Designing a minibinder against an MftR C-terminal domain-containing protein

The target is an MftR C-terminal domain-containing protein from Microbacteriaceae: MHAAGTYFDRDKRPFSRARQTIIEADPALQERELGKLATLKIHLGALLRDRGVPEPAATIAAETAVTVFHLTFQRWIAPGEERSFEDIASERLDALASLVHPVR

The starting design is a 92-residue minibinder: MAEKYTREEKEEIFEEDDLDWILMALAIAARIAGLKSLAKEYKLFKRIVKKARKLSKKKRKKVRKKLLKMFSKGGFSSVEELEELLEEIEEE

Predicted structure:
Amino acid sequence: MHAAGTYFDRDKRPFSRARQTIIEADPALQERELGKLATLKIHLGALLRDRGVPEPAATIAAETAVTVFHLTFQRWIAPGEERSFEDIASERLDALASLVHPVR
Amino acid sequence: MAEKYTREEKEEIFEEDDLDWILMALAIAARIAGLKSLAKEYKLFKRIVKKARKLSKKKRKKVRKKLLKMFSKGGFSSVEELEELLEEIEEE
């Protein structure tokens, strides 16, 4: 029984790398990618509010989540990167926590 | 010069990641907001996306459209809707 739970392993990262090459060569697709991130922020904010997160926390969490996602994604597709998306995201979230609650 | 992609092909490649982006961003948002109440919906969403990748391109687009519609309505309407979609995929 091998890797039945390899959700993002099967050609996902190589596909994402190739996709980013295509987007980087096409300014219209670059603009649309920014639009996808903006749409994610709107829908995540609405979801958080629906689940009881009050404003302004819902908007801040949604904006932050999309930023962390995008930074994680960029690192995840970088040449030579082999860590899982989840591990890279956790590293980014730990870095954010350190900025907000600095150890003195 | 290997310009092998039409405008339509670029569109399909561009949109192929839509569900993955939602899933990944949702996981991060839930962690930031401490929303344990979404754990079941997230797991069902993840299973649906995973199984959809094994479907034909046409069927993947259909599943993607349904999930995007649920997501745009302010998240998932219910666990039951996600379970019904998952069963529909597994029957195909």

The effect of every substitution is inferred from a computer model of the interface, so structures and outcomes alike are predicted rather than measured.

Step 1 makes A29S, R31E and L38Y in the binder. A29 rests on target L44, R31 meets target S90 and L93 and forms a salt bridge with D94, and L38 lies against target L47 and R51. Is the resulting binder weaker or stronger?

Prediction: Neither, so the starting design remains the incumbent, the best so far. S29 keeps target L44, E31 keeps only L93, and Y38 adds L48 and a backbone hydrogen bond to R51. Gains and losses may cancel, or each may matter little.

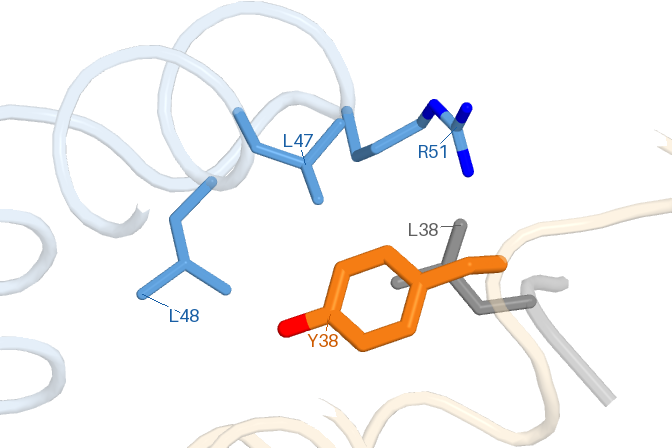
L38Y beside target L47, L48 and R51, with the old side chain gray, the new one orange and target residues blue. Throughout, dashed lines are the polar contacts of just the one model drawn; the text counts only contacts that most of the models share.

Step 2 combines F14E, R31H and G74W. In the binder's first helix, F14 touches target I23, L29, R32, E33 and K36, with backbone hydrogen bonds to R19 and K36. R31 engages target S90, L93 and D94, while loop residue G74 skims the surface around target L47. Could these substitutions boost affinity?

Prediction: No, they likely reduce it. E14 retains only a contact with target K36, H31 loses the bonds to S90 and D94, and W74 reaches L47. The losses at position 14 are a plausible cause, though no substitution is isolated.

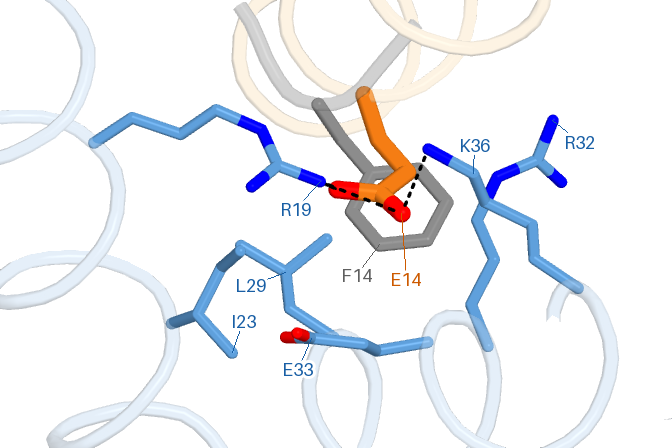
F14E with target R19, I23, L29, R32, E33 and K36.

Step 3 joins R31E to K46N and K50R. It again replaces the arginine paired with target D94, along with two second-helix lysines that have no lasting target contact. Should we consider this a downgrade from the incumbent?

Prediction: No, essentially a lateral move. R50 meets target Y7 and hydrogen-bonds to the backbone of T6, while N46 grazes Y7. Charge reversal at binder position 31 is tolerated again, suggesting that its salt bridge is dispensable.

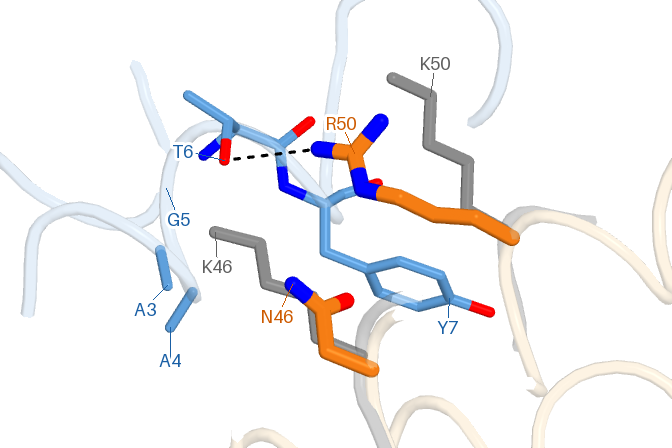
K50R and K46N with target A3, A4, G5, T6 and Y7.

Step 4 is K46R, which keeps the positive charge at a binder position with no regular target partner. Is this variant worse at binding than the incumbent?

Prediction: No, they are comparable. The arginine reaches target F8, but that extra contact apparently adds little.

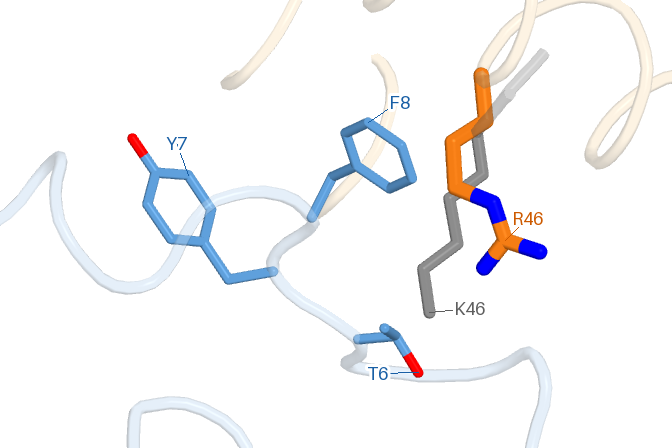
K46R with target T6, Y7 and F8.

Step 5 tries K50R alone, replacing another binder lysine that makes no consistent contact. Would it hurt the binder's grip?

Prediction: No, binding should hold steady. This time R50 finds no stable partner, so its contacts in step 3 may depend on the accompanying substitutions. Binder D17 loses its salt bridge to target K12 at no evident cost.

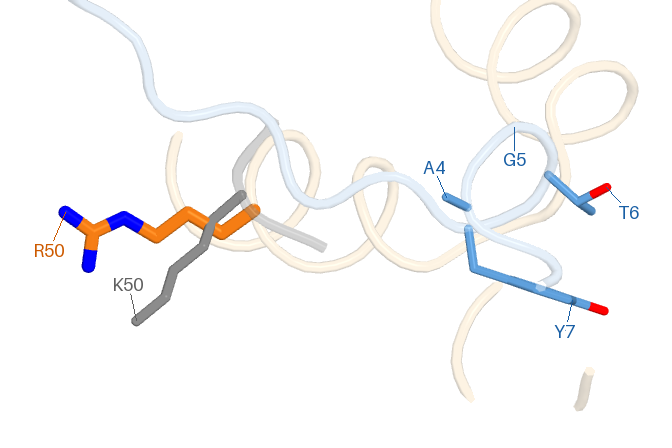
K50R with target A4, G5, T6 and Y7.

Step 6 is I28A. From the binder's first helix, I28 sits in a hydrophobic patch formed by target A65, V68, F69, A89 and L93. Weaker or stronger with alanine here?

Prediction: Weaker. A28 reaches only target A65, and binder W21 and A25 lose target F73 and F69, respectively. A methyl group is probably too small to cover the nonpolar surface that isoleucine buries.

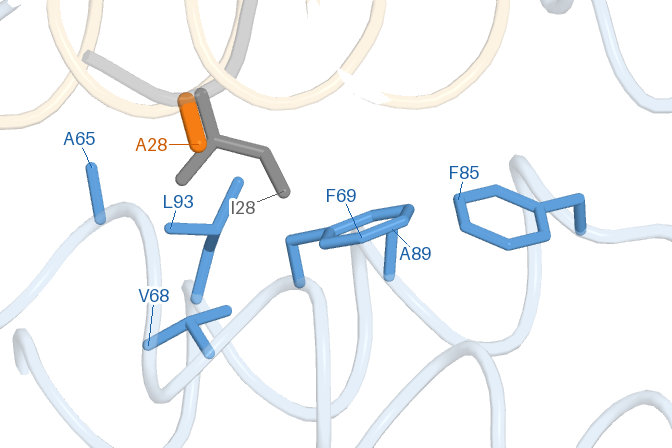
I28A with target A65, V68, F69, F85, A89 and L93.

Step 7 is R53L in the second helix. Binder R53 leans against target F8 and K12, bringing its positive charge close to the lysine's. Could leucine improve affinity?

Prediction: No, it likely reduces binding. The like charges are no longer neighbors, but L53 gives up the arginine's contacts and only brushes target Y7. The longer side chain's reach seems to be worth more than any repulsion costs.

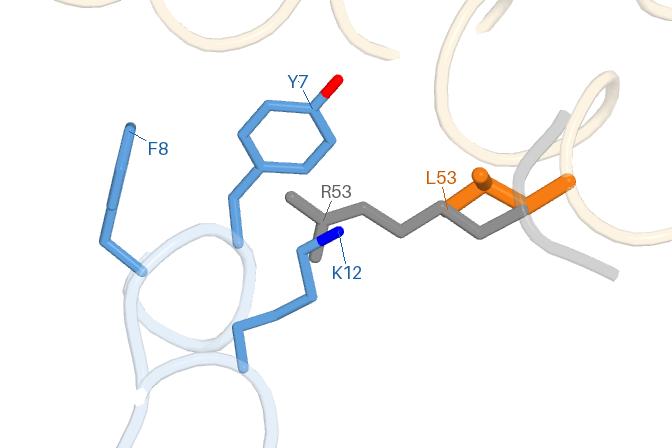
R53L with target Y7, F8 and K12.

Step 8 brings together F14R, I22T and L35P. Binder F14 lies among target I23, L29, R32, E33 and K36, I22 grazes target L40, and loop residue L35 covers target L48, R51 and V53. Does this variant count as a downgrade?

Prediction: Yes, a downgrade. R14 pairs with target E33 but sits near the positive R32 and K36, and its backbone hydrogen bonds disappear. T22 stays marginal and P35 loses contact. Repulsion and proline's backbone constraints could both contribute.

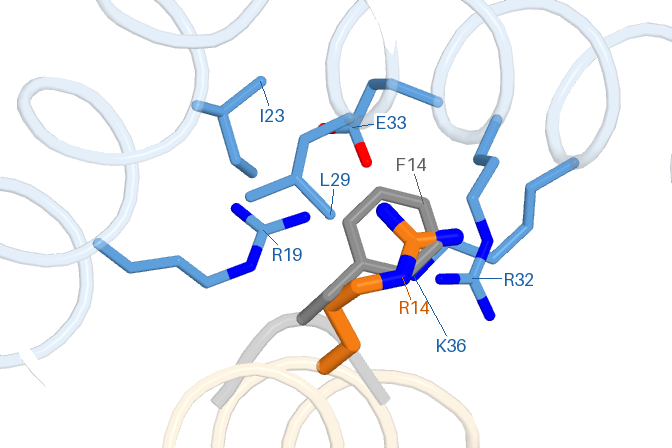
F14R with target R19, I23, L29, R32, E33 and K36.

Step 9 is L35D, putting an acid where the binder's leucine meets target L48, R51 and V53. Does it bind worse than the incumbent?

Prediction: No, the two are comparable. D35 keeps only a glancing contact with target R51. The leucine's packing therefore looks optional, and its loss alone is unlikely to explain step 8.

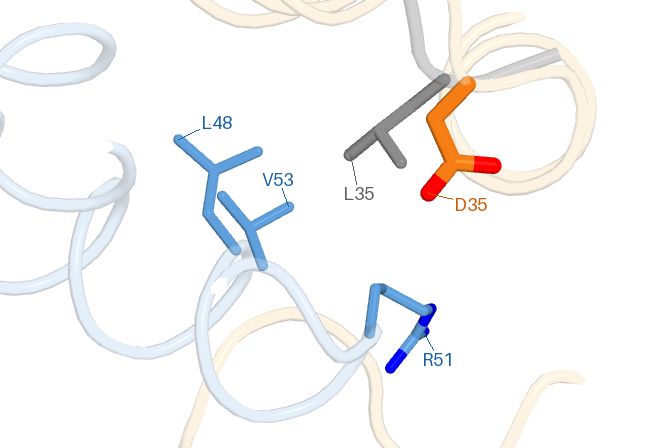
L35D with target L48, R51 and V53.

Step 10 is L26S, at a first-helix position on the fringe of target L44 and L47. Would a small polar residue loosen the binder's hold?

Prediction: No, the hold should stay the same. Serine is just as peripheral, so there is probably little buried interface to lose.

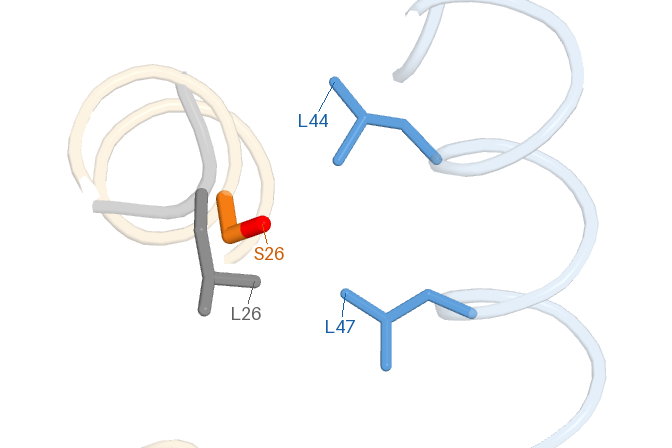
L26S with target L44 and L47.

Step 11 is K54R, replacing a lysine in the binder's second helix that has no persistent target contact. Does binding come out weaker or stronger?

Prediction: Neither. Arginine keeps the charge and also finds no partner, which likely explains the level result.

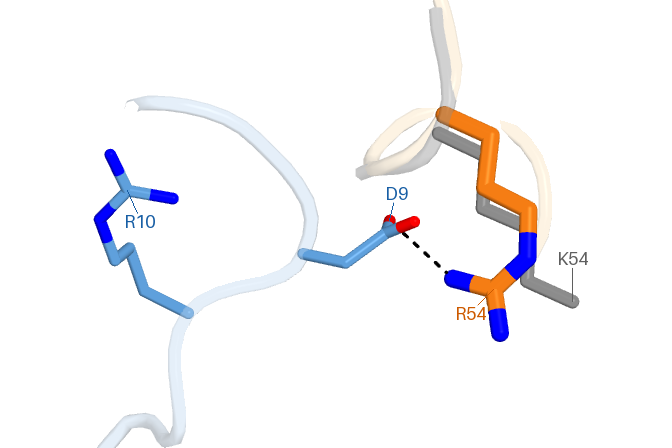
K54R with target D9 and R10.

Step 12 makes I28M, A33P and F71A. Binder I28 fills the patch around target V68 and F69, A33 skirts target L48 and V53, and F71, in the third helix, rests on target L40, H43 and L44. Could this set raise affinity?

Prediction: No, it likely reduces binding sharply. M28 preserves the isoleucine's contacts, but A71 holds only target H43, and P33 has no stable contact. Lost aromatic packing and a helix-disrupting proline are both reasonable suspects, and this step cannot separate them.

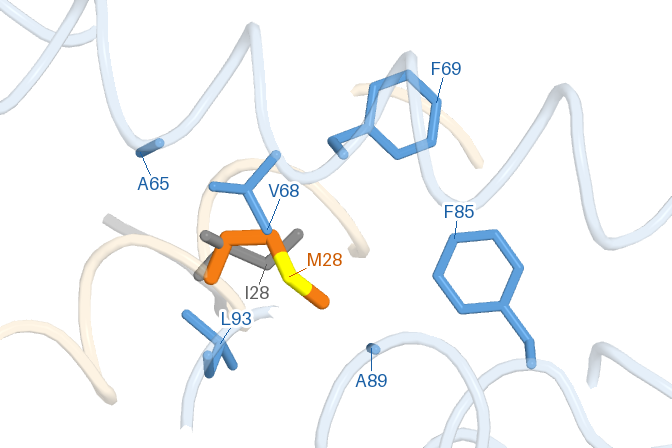
I28M with target A65, V68, F69, F85, A89 and L93.

Step 13 combines F14Y, D18N and S37N. Binder F14 makes its backbone hydrogen bonds to target R19 and K36, D18 forms a salt bridge with target K36, and S37 lightly touches target R51. Should this be considered a downgrade?

Prediction: Yes, it is one. Y14 gains hydrogen bonds to target E33 but loses the backbone bond to K36, neutral N18 gives up the salt bridge, and N37 stays peripheral. Poorer engagement of target K36 may be responsible, with the blame not assignable to one substitution.

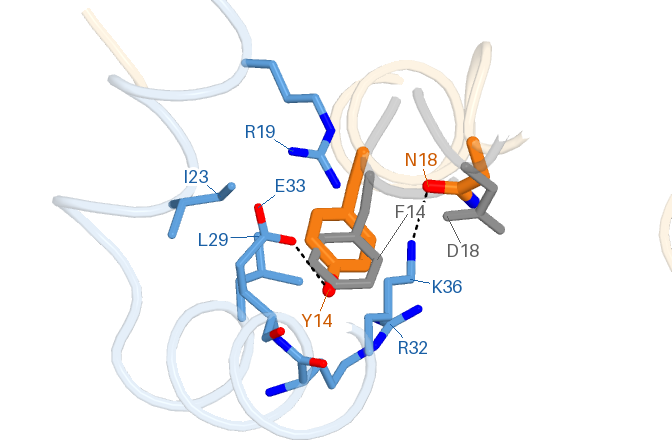
F14Y and D18N with target R19, I23, L29, R32, E33 and K36.

Step 14 is F14A alone, removing the binder ring that contacts target I23, L29, R32, E33 and K36. Is this variant a worse binder than the incumbent?

Prediction: No, it is better, and it becomes the new incumbent. A14 still touches target I23 and keeps the backbone hydrogen bonds to R19 and K36. Binder R7 gains a salt bridge to target D26, and binder D17 a hydrogen bond to target S16. A small residue may let the helix settle against its polar partners. Consistent with this, the glutamate, arginine and tyrosine variants all lose backbone bonding here, although each carries other substitutions.

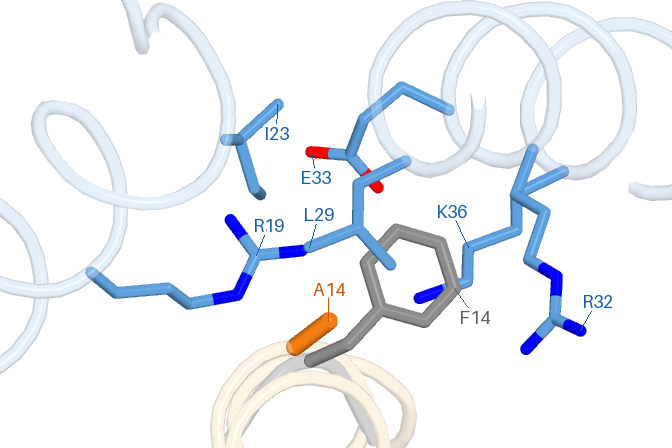
F14A with target R19, I23, L29, R32, E33 and K36.

Step 15 adds G75Y to the F14A incumbent. This binder loop glycine makes only slight contact with target L47. Would tyrosine hurt the grip?

Prediction: No, binding should hold steady. Even the large ring merely grazes target L47, so it probably buries little new surface.

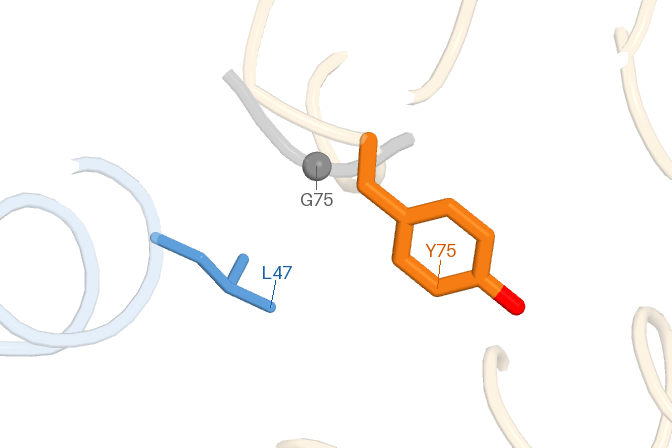
G75Y with target L47.

Step 16 tries F76I in the same binder loop, where the phenylalanine just reaches target R51. Weaker or stronger with isoleucine?

Prediction: Neither. I76 brushes target L47 and R51, suggesting that this edge position has no particular need for a ring.

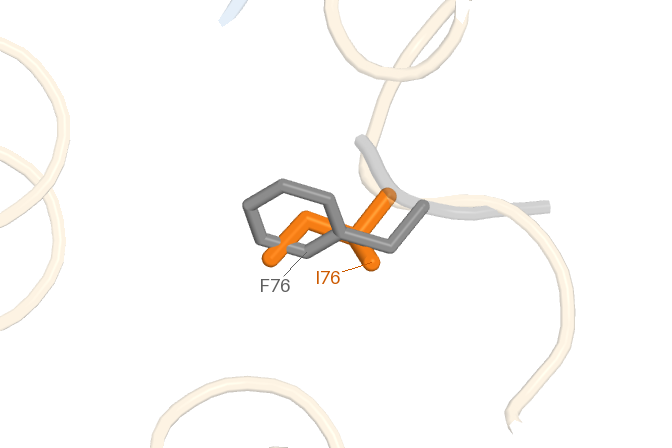
F76I, with no target residue near enough to draw.

Step 17 is G75E, returning to the binder glycine at the edge of target L47. Could a negative charge here boost affinity?

Prediction: No, binding likely stays level. E75 makes no lasting contact. With tyrosine and glutamate both tolerated, the position appears to lie outside the working interface.

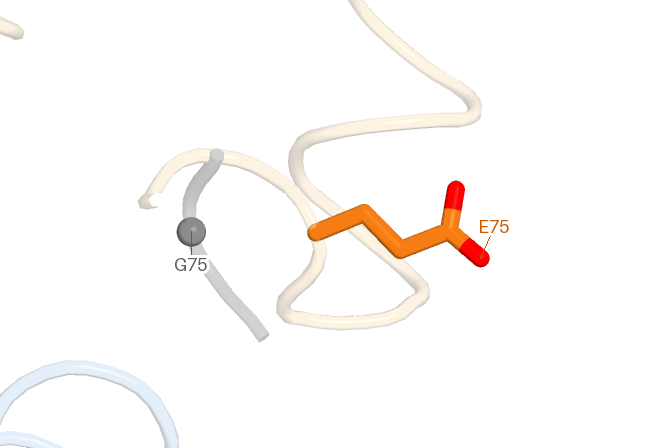
G75E, with the old binder laid onto the new pose and no target residue near enough to draw.

Step 18 is R7T, near the start of the binder's first helix. In the incumbent, R7 forms a salt bridge with target D26. Is the threonine variant a downgrade?

Prediction: Yes, a downgrade. Short and uncharged, T7 has no regular target contact. The lost salt bridge is the likely cause, which supports the idea that it contributes to the benefit of F14A.

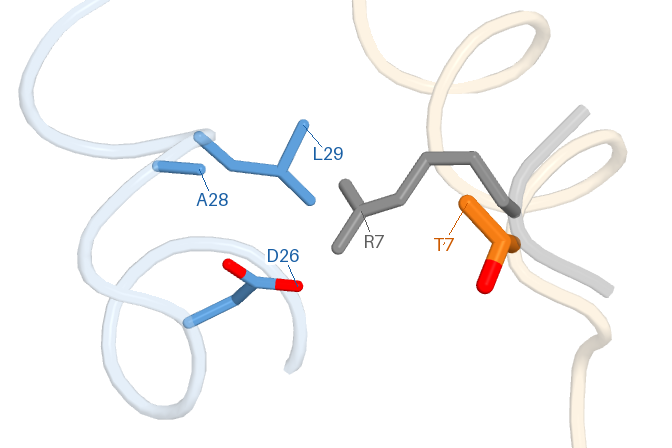
R7T with target D26, A28 and L29.

Step 19 makes I22V, A25S and S72A. Binder I22 grazes target L40, A25 sits against target L40 and F69, and S72, in the third helix, touches target H43. Does this variant bind worse than the incumbent?

Prediction: No, it binds better, and all three substitutions carry forward. V22 remains marginal, S25 keeps target F69 but loses L40, and A72 stays on H43. Binder L26 now rests against target L47. These small shifts do not clearly explain the gain, and no single substitution can take the credit.

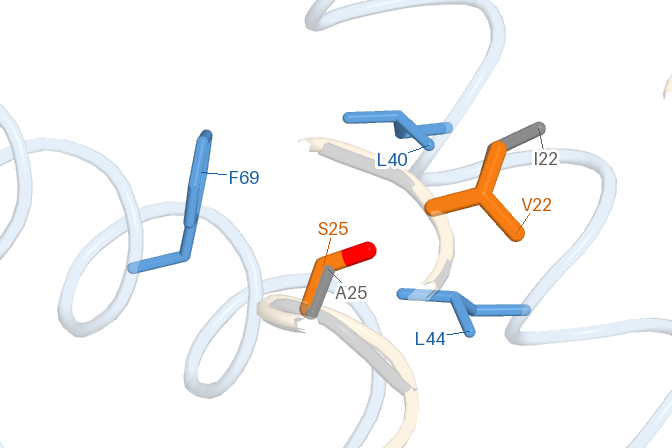
A25S and I22V with target L40, L44 and F69.

The best design overall carries F14A, I22V, A25S and S72A, and is predicted to bind far better than the start, with a confidently modelled interface: MAEKYTREEKEEIAEEDDLDWVLMSLAIAARIAGLKSLAKEYKLFKRIVKKARKLSKKKRKKVRKKLLKMFAKGGFSSVEELEELLEEIEEE

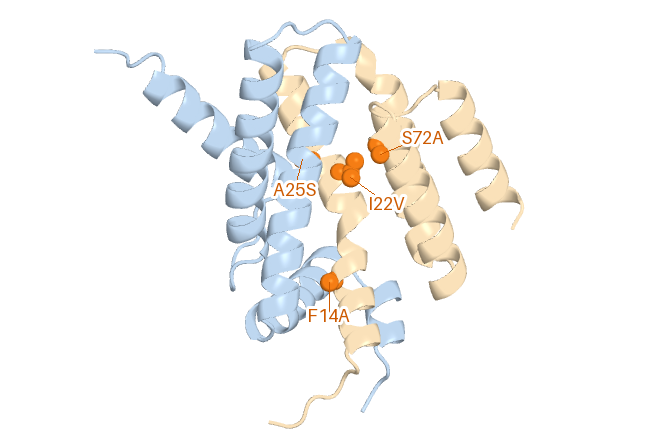
The final complex, with the target pale blue, the binder pale orange and side chains that differ from the start as orange spheres.

The predictions favor a binder whose first helix matches two kinds of target surface. Its early turns need complementary charges: binder R7 and K10 pair with target D26, binder E11 and E15 with target R32, and binder D17, D18 and D20 with the target's K12, R19 and K36. Among these charges, alanine is the best residue tried at binder position 14, where backbone hydrogen bonds seem to matter more than bulk.

Farther along, the predictions favor nonpolar side chains. Binder position 28 needs one large enough to cover target A65, V68, F69 and A89, as isoleucine does. Binder W21, M24 and I32 extend that hydrophobic face, though none is tested by substitution. From the other helices, the long R53 reaches target K12, and the aromatic F71 covers target L40, H43 and L44. Binder V22, S25 and A72 are favored as a set.

The modelled results argue against shrinking binder I28 to alanine or trading R7 or R53 for shorter, neutral residues. Less certainly, because these changes come in combinations, they discourage a charged residue or tyrosine at 14, neutralizing D18, removing the F71 ring, and proline at 33 or 35. Binder positions 26, 46, 50, 54, 75 and 76 accept the substitutions tried without predicted gain, so the priority is to preserve the first helix's charge pairing and keep the target's hydrophobic patch filled.